Interviewer: The target is an AsnC family transcriptional regulator from Rhizobium: MHPIFVQLQCAPGKTYEVADAVYQTELVSELYSTSGEYDLMLKVYIQEGQDIGKFINDNIANIPGIVRSLTTLTFKAF

The starting antibody Fv, numbered sequentially along each chain, is: VH: QVQLVESGGGVVQPGRSLRLSCASSGFTLSDYQMHWVRQPPGKGLEWVAFIPRDRNKSYYSDSVKGRFTISRDNSKNTVYLQMNSLRAEDTALYYCARAKRKSNSRLYMDYWGQGTLVTVSS VL: EIVLTQSPSSLSASVQDRVTITCRASQVVSSFLAWFQQKPGKAPKLLIYAADNLQSGVPSRFRGSGSGTDFTLTISSLQPEDFATYYCQQTLFPPRTFGGGTKVDIK

Folding the sequences together gives this model.
């Protein structure tokens, strides 16, 4: 089981509200504020066979205040 | 003082329904994720369900999914567990617990009520 | 569903003994594991969160360690008030399953 990483760009002034809503899902193992084009970095563990796109849409992307997201898959931990 | 008081337990026949209530006081219920955990007499703890603060999506253990529904009414400082199609194996002391963020992105049950007993027998 | 296996299921120890309880997860849970203490007739009490962080008000003789699948609760000098059953809980994925418990009796 490998994590994936999701970056969120939040609407101006909405970063803390989005972060709280992400915490409340309990589906995200780690959450950080970040500099640059995105505002939040999420570390998410995905169960085997889970549809990643549906998971993000059902649990993350529908949170008010998210402008866009970028999902980075991982293949191997070193 | 933080308090969680469960009620609504009792003796019921298999196939029947019960609704448990968890009355909260001493804190703002709408700030907390809420859980139900059960303990069959003389046995260990079994997590049942939780409901987020925003009530977007509730989560259930496989043993109760489809039969139990967790809900909350923040205006009444109360959390509910609607239990349908009860089975003998649902016999347990049912605890209500609040969860608070204690590490990065994770919530932990830091306060529990004393429980209400549900007995399912014919 | 993630299964947590605690061992031993019960133990007896003397006051001031060092006690070690283990919890093994069927899948990797990283450090997302909690420990609870439950005294007879009482609700559970949170001891340790995120594998190794002591909850406020819990005596420092309690220590959590481990990561991944193997976790340990250690009581460095057992006291009479530590007679209880101890449960681990994983907090990574719903359902948030508990271990089967470890009963600690004081000789």
């Amino acid at each position: 089981m490998h994590p994936i990483f999701v970056q969120l760009q939040c609407a101006p002034g909405k970063t803390y509200e989005v972060a709280d809503a992400v915490y409340q899902t309990e589906l995200v193992s780690e959450l950080y504020s970040t500099s640059g084009e995105y505002d939040l970095m999420l570390k998410v563990y995905i169960q085997e066979g889970q549809d990643i796109g549906k998971f993000i849409n059902d649990n993350i992307a529908n949170i008010p205040g998210i402008v866009r997201s970028l999902t980075t898959l991982t293949f191997k931990a070193f | 003082q933080v308090q969680l008081v469960e009620s609504g337990g009792g003796v019921v026949q298999p196939g029947r329904s019960l609704r448990l209530s968890c009355a909260s006081s001493g804190f703002t219920l709408s700030d907390y994720q809420m859980h139900w955990v059960r303990q069959p007499p003389g046995k260990g703890l079994e997590w049942v369900a939780f409901i987020p603060r925003d009530r977007n999506k509730s989560y259930y253990s496989d043993s109760v999914k489809g039969r139990f529904t967790i809900s909350r009414d923040n205006s009444k400082n109360t959390v509910y567990l609607q239990m349908n199609s009860l089975r003998a194996e649902d016999t347990a002391l049912y605890y209500c617990a609040r969860a608070k963020r204690k590490s990065n992105s994770r919530l932990y049950m830091d306060y529990w009520g004393q429980g209400t007993l549900v007995t399912v027998s014919s | 569903e993630i299964v947590l296996t605690q061992s031993p299921s019960s133990l007896s120890a003397s006051v001031q003994d060092r006690v070690t309880i283990t919890c093994r997860a069927s899948q990797v849970v990283s450090s997302f594991l909690a420990w609870f203490q439950q005294k007879p007739g009482k609700a559970p009490k949170l001891l340790i969160y995120a594998a190794d962080n002591l909850q406020s008000g819990v005596p420092s003789r309690f220590r959590g360690s481990g990561s991944g699948t193997d976790f340990t609760l250690t009581i460095s000098s057992l006291q009479p008030e530590d007679f209880a059953t101890y449960y681990c809980q994983q907090t990574l994925f719903p359902p948030r399953t508990f271990g089967g418990g470890t009963k600690v009796d004081i000789k």

Designer: All structures and effects here are computed, not measured, with outcomes drawn from comparing predicted interfaces.

Interviewer: What does heavy-chain R101T+N104K do in CDR-H3?

Designer: The pair is predicted to weaken binding. Arg101 originally hydrogen-bonds to target Tyr23, while Asn104 lies against target Glu30 and bonds to the Leu31 backbone. The variant cannot be placed reliably, so its contacts are unknown.

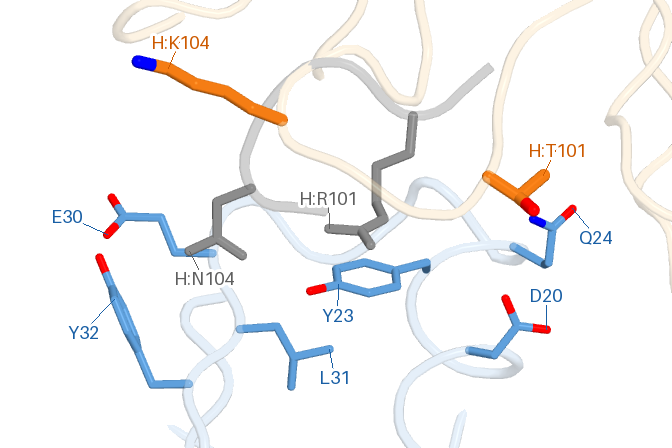
Heavy-chain R101T+N104K overlaid on the earlier pose near target Tyr23, Glu30 and Leu31, with old side chains gray, new ones orange and target residues blue. Dashes in these pictures mark polar contacts in a single prediction; a bond that most other predictions lack is treated as absent in the text.

Interviewer: What about heavy-chain R106V with light-chain L92F?

Designer: That is a poorer predicted binder. Arg106 hydrogen-bonds to the target backbone at Glu26 and Val28, which a valine side chain cannot do, and Leu92 rests on target Tyr45. The new pose is uncertain, and either substitution could be responsible.

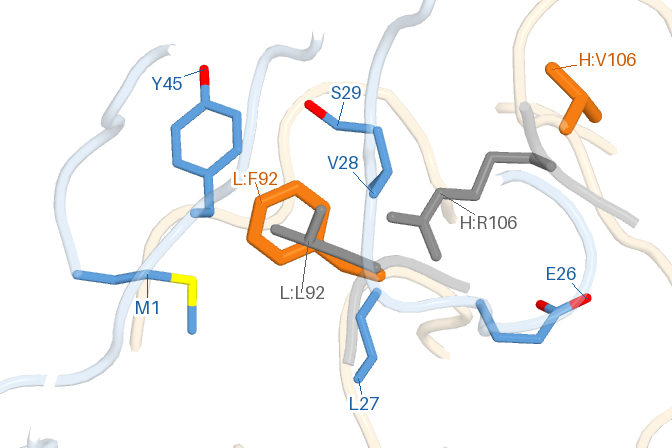
Heavy-chain R106V and light-chain L92F near target Glu26, Val28 and Tyr45.

Interviewer: And heavy-chain R53L with light-chain F32Q?

Designer: It is inferior by the score. Arg53 in CDR-H2 forms a salt bridge with target Asp20, and Phe32 in CDR-L1 touches target Ser29. Leucine cannot pair with that acid, a possible cost, though no dependable pose emerges.

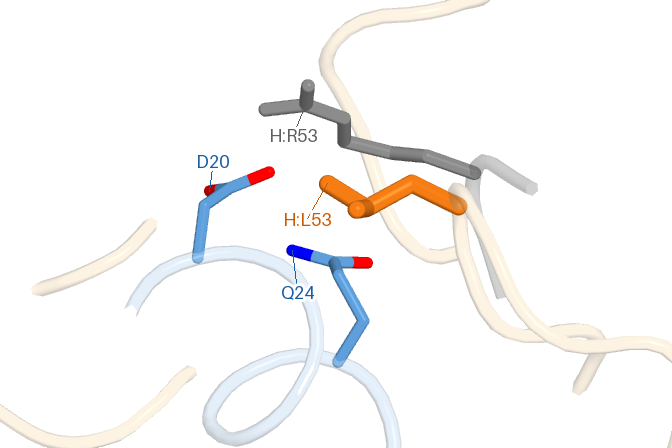
Heavy-chain R53L overlaid on the earlier pose beside target Asp20 and Gln24.

Interviewer: How does heavy-chain R106M fare alone?

Designer: It is expected to reduce affinity. Methionine cannot replace arginine's hydrogen bonds to the target backbone, which may matter in this starting design, but the variant's placement is again unresolved.

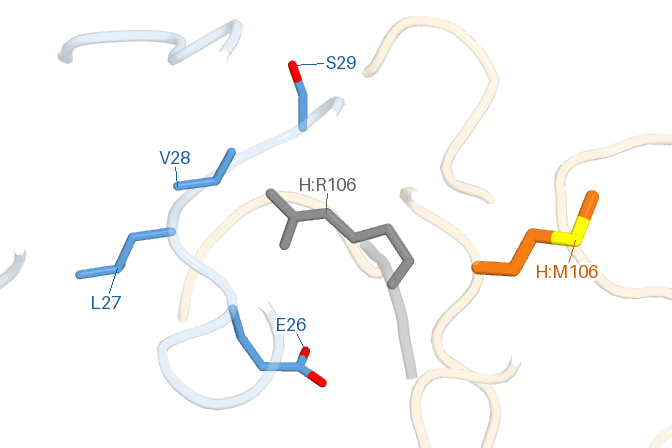
Heavy-chain R106M overlaid on the earlier pose along target Glu26 to Ser29.

Interviewer: What happens with heavy-chain Q33N+A99V?

Designer: This step is predicted to strengthen binding and gives the best design so far. In CDR-H1, the shorter Asn33 keeps glutamine's bond to the target Gln24 backbone and adds one to Glu26. Val99 grazes Glu26, where alanine had no stable contact. Heavy-chain His35 also gains a bond to Glu26, and Asp54 bonds to Gln24, while some CDR-H3 contacts fade. Better hydrogen bonding around the target's carboxylate is a plausible reason.

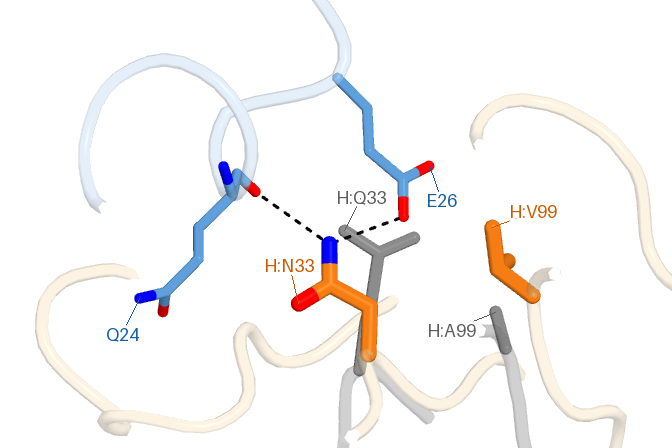
Heavy-chain Q33N+A99V beside target Gln24 and Glu26.

Interviewer: From there, what about heavy-chain N33R with light-chain R96K?

Designer: Together they are predicted to be deleterious. Arg33 forms a salt bridge with target Glu26, and Lys96 retains arginine's. However, Asn33's bond to the Gln24 backbone disappears, as does heavy-chain Arg106's to Val28. Fit may matter more here than extra charge.

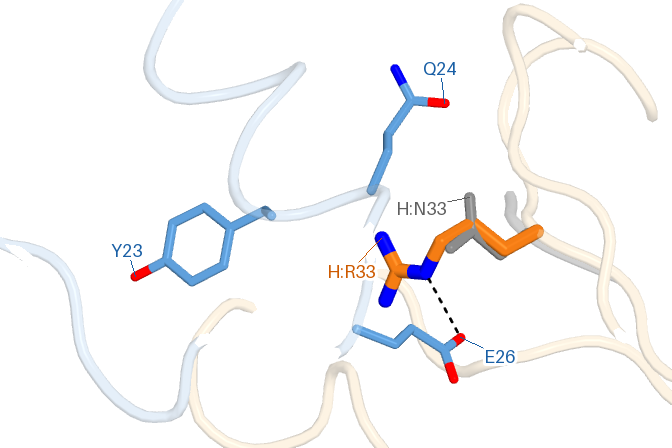
Heavy-chain N33R near target Tyr23, Gln24 and Glu26.

Interviewer: And light-chain S30L+F32Q, in CDR-L1?

Designer: The result is a better predicted binder, so both are kept. Ser30 only brushed target Tyr45, whereas Leu30 sits against Tyr45 and Met1. Gln32 has less contact with target Ser29 than phenylalanine did. Covering that hydrophobic patch may explain the gain, though neither substitution is isolated.

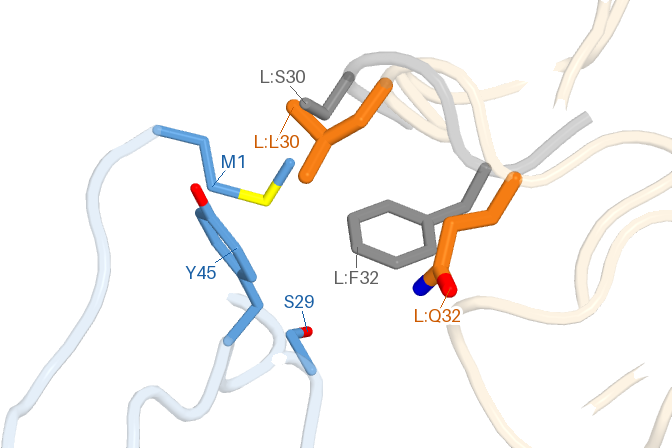
Light-chain S30L+F32Q near target Met1, Ser29 and Tyr45.

Interviewer: What comes of heavy-chain R53Y with light-chain F93Y?

Designer: This variant is far inferior by the score. Tyr53 exchanges the salt bridge to target Asp20 for a hydrogen bond and loses the backbone bond to Gln24. Tyr93 in CDR-L3 keeps phenylalanine's contacts with target Met1, Tyr45, Ile46 and Gln47, but light-chain Val28 and Leu30 lose Met1. The added hydroxyl may disturb this largely nonpolar cluster.

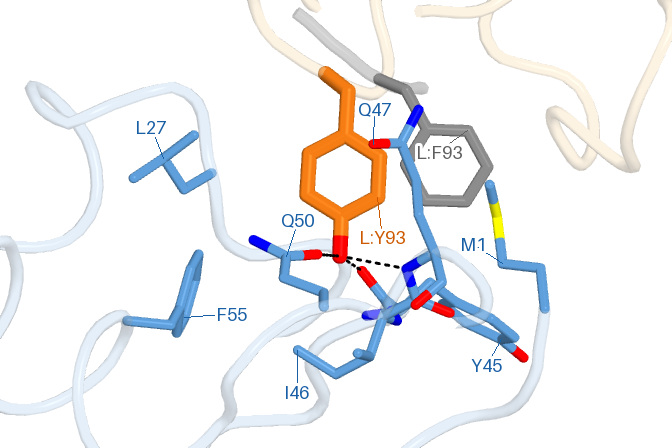
Light-chain F93Y among target Met1, Tyr45, Ile46 and Gln47.

Interviewer: What about light-chain Q27R+F93D?

Designer: It is expected to reduce affinity sharply. Arg27 loses glutamine's faint contact with target Gln47. Asp93 hydrogen-bonds to Gln47 but gives up Met1, Tyr45 and Ile46, and light-chain Val28 also leaves Met1. A small charged group is probably a poor replacement for the ring on this surface.

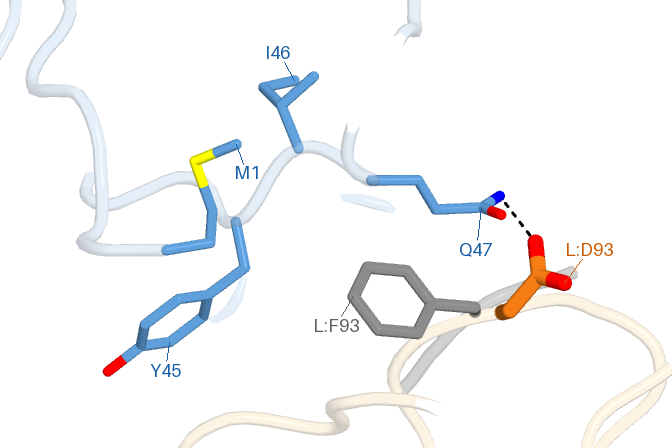
Light-chain F93D near target Met1, Tyr45, Ile46 and Gln47.

Interviewer: How does heavy-chain H35A+N56R do?

Designer: Binding is predicted to weaken. Arg56 reaches target Ile63, where asparagine only skimmed Pro64, but Ala35 cannot make histidine's hydrogen bond to Glu26. Heavy-chain Lys57 also loses its bond to the target Asp58 backbone. These losses seem to outweigh new bonds elsewhere.

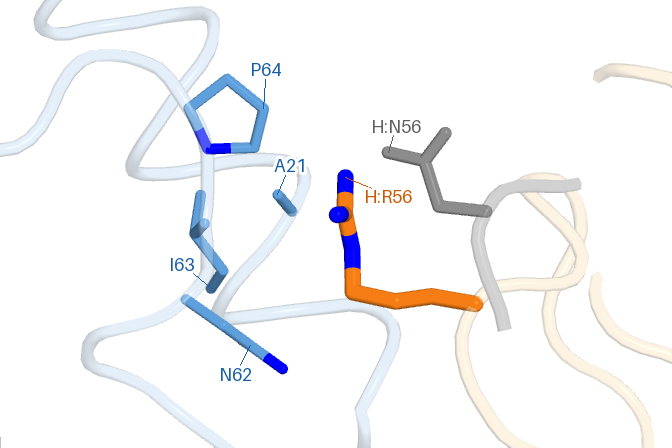
Heavy-chain N56R near target Ile63 and Pro64.

Interviewer: And heavy-chain R53Y by itself?

Designer: It is predicted to be neutral, and Arg53 stays. Tyrosine hydrogen-bonds to target Asp20 and keeps both the packing and the backbone bond at Gln24, so the salt bridge appears replaceable. That points to light-chain F93Y, alone or in combination, as the source of their earlier large drop.

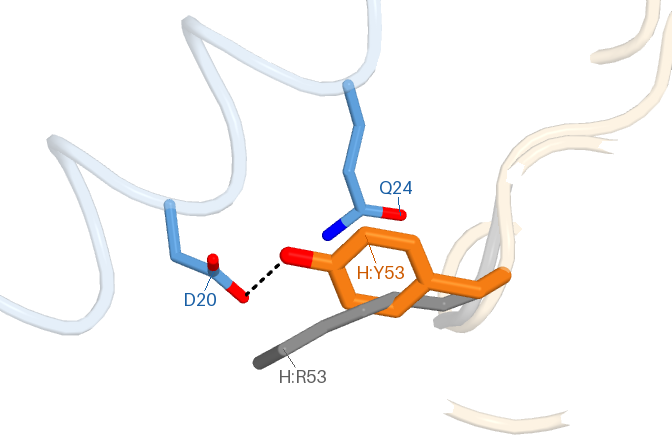
Heavy-chain R53Y beside target Asp20 and Gln24.

Interviewer: What does light-chain P94L do?

Designer: It is expected to enhance affinity and is carried forward. Both proline and leucine rest on target Leu27, while heavy-chain Arg101 and Ser105 gain backbone contacts through hydrogen bonds in the target's Val28–Ser29 stretch. Leucine may fit its nonpolar partner better or let the loops settle differently; the local contacts alone don't say.

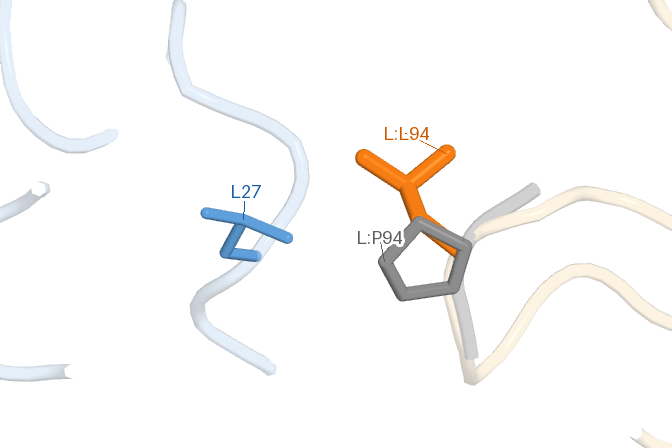
Light-chain P94L against target Leu27.

Interviewer: What about heavy-chain R106M+L107P?

Designer: The pair is superior by the score and becomes the best design so far. By now Arg106 has no lasting target contact, whereas Met106 lies along target Leu27, Val28 and Ser29. Pro107 touches Glu26, as leucine did. Heavy-chain Asn104 gains a bond to target Tyr32, while Arg101 and Ser105 lose bonds to the target backbone. R106M was unfavorable earlier, when arginine still had bonds to lose, so the changed surroundings or the neighboring proline may make the difference.

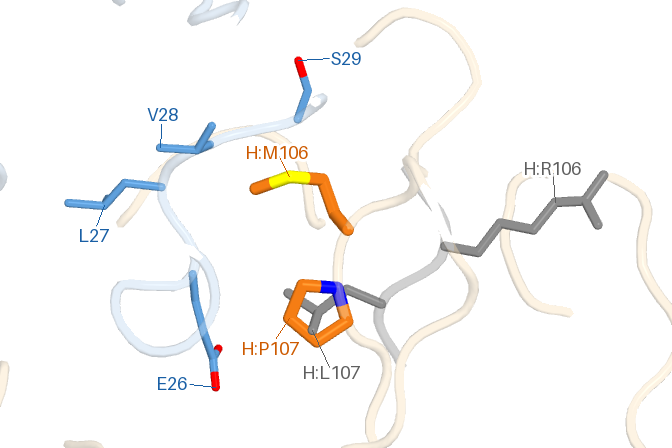
Heavy-chain R106M+L107P along target Glu26 to Ser29, with the old binder overlaid on the new pose.

Interviewer: And heavy-chain K57R+R101E?

Designer: That makes a poorer predicted binder. Arg57 preserves lysine's bonds to target Asn59 and the Asp58 backbone. Glu101 only grazes target Tyr23, which arginine lay against, and heavy-chain Tyr59 and Asn104 lose contacts. An acid may be unwelcome on this already acidic face.

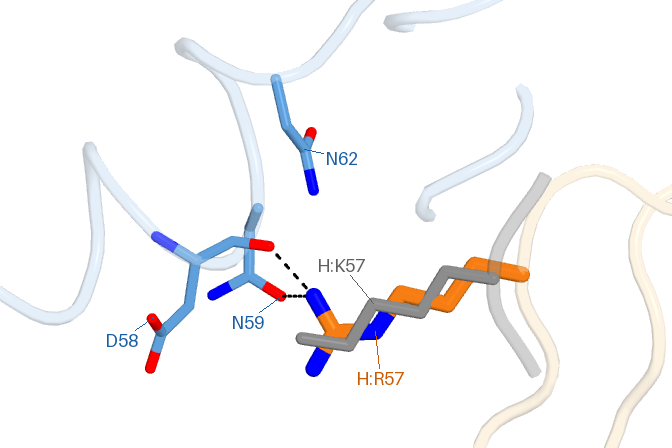
Heavy-chain K57R near target Asp58 and Asn59.

Interviewer: What happens with heavy-chain R53Y+D54S?

Designer: Predicted binding is about unchanged, so neither is kept. Tyr53 again hydrogen-bonds to target Asp20, and Ser54 retains aspartate's backbone bond to Gln24 while adding another. Heavy-chain Arg55 gains contacts with target Ala21 and Gln24, but Phe50 loses Thr25, and the changes apparently balance.

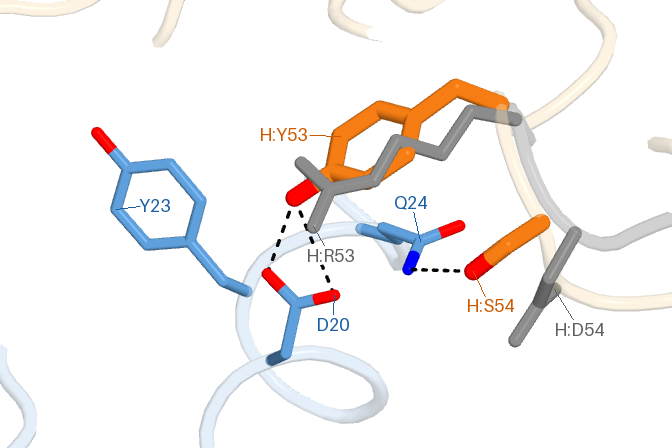
Heavy-chain R53Y+D54S near target Asp20 and Gln24.

Interviewer: Which design is best overall?

Designer: The one with heavy-chain Q33N+A99V+R106M+L107P and light-chain S30L+F32Q+P94L. It is a far better predicted binder than the start, with a confidently modelled interface: VH: QVQLVESGGGVVQPGRSLRLSCASSGFTLSDYNMHWVRQPPGKGLEWVAFIPRDRNKSYYSDSVKGRFTISRDNSKNTVYLQMNSLRAEDTALYYCARVKRKSNSMPYMDYWGQGTLVTVSS VL: EIVLTQSPSSLSASVQDRVTITCRASQVVLSQLAWFQQKPGKAPKLLIYAADNLQSGVPSRFRGSGSGTDFTLTISSLQPEDFATYYCQQTLFLPRTFGGGTKVDIK

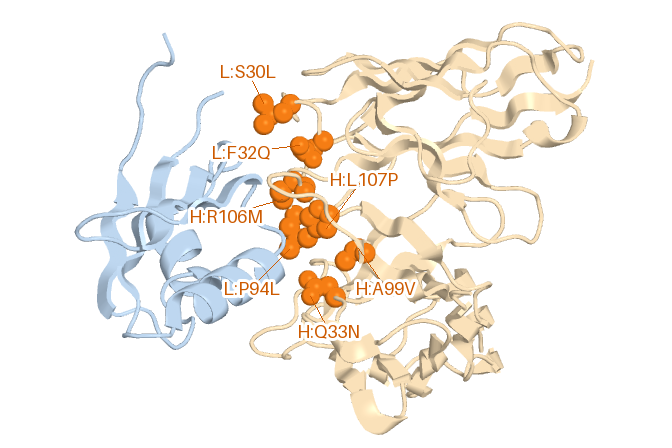
The final complex, with the target pale blue, the binder pale orange and side chains that differ from the start as orange spheres.

Interviewer: What does this target want from a binder?

Designer: The predictions favor compact hydrogen-bonding residues around target Glu26, namely heavy-chain Asn33 and His35, alongside a salt bridge from light-chain Arg96. At target Asp20 and Gln24, heavy-chain position 53 can be arginine or tyrosine, both able to pack and donate a hydrogen bond.

They also favor nonpolar side chains in two places: light-chain Leu30, Leu92 and Phe93 across target Met1, Tyr45 and Ile46, and light-chain Leu94 and heavy-chain Met106 around target Leu27. Methionine is favored only in the later design, beside Pro107.

They argue against tyrosine or aspartate at light-chain 93, enlarging heavy-chain Asn33 to arginine, and removing heavy-chain His35 or Arg101. Those warnings are inferences, since each comes from paired substitutions.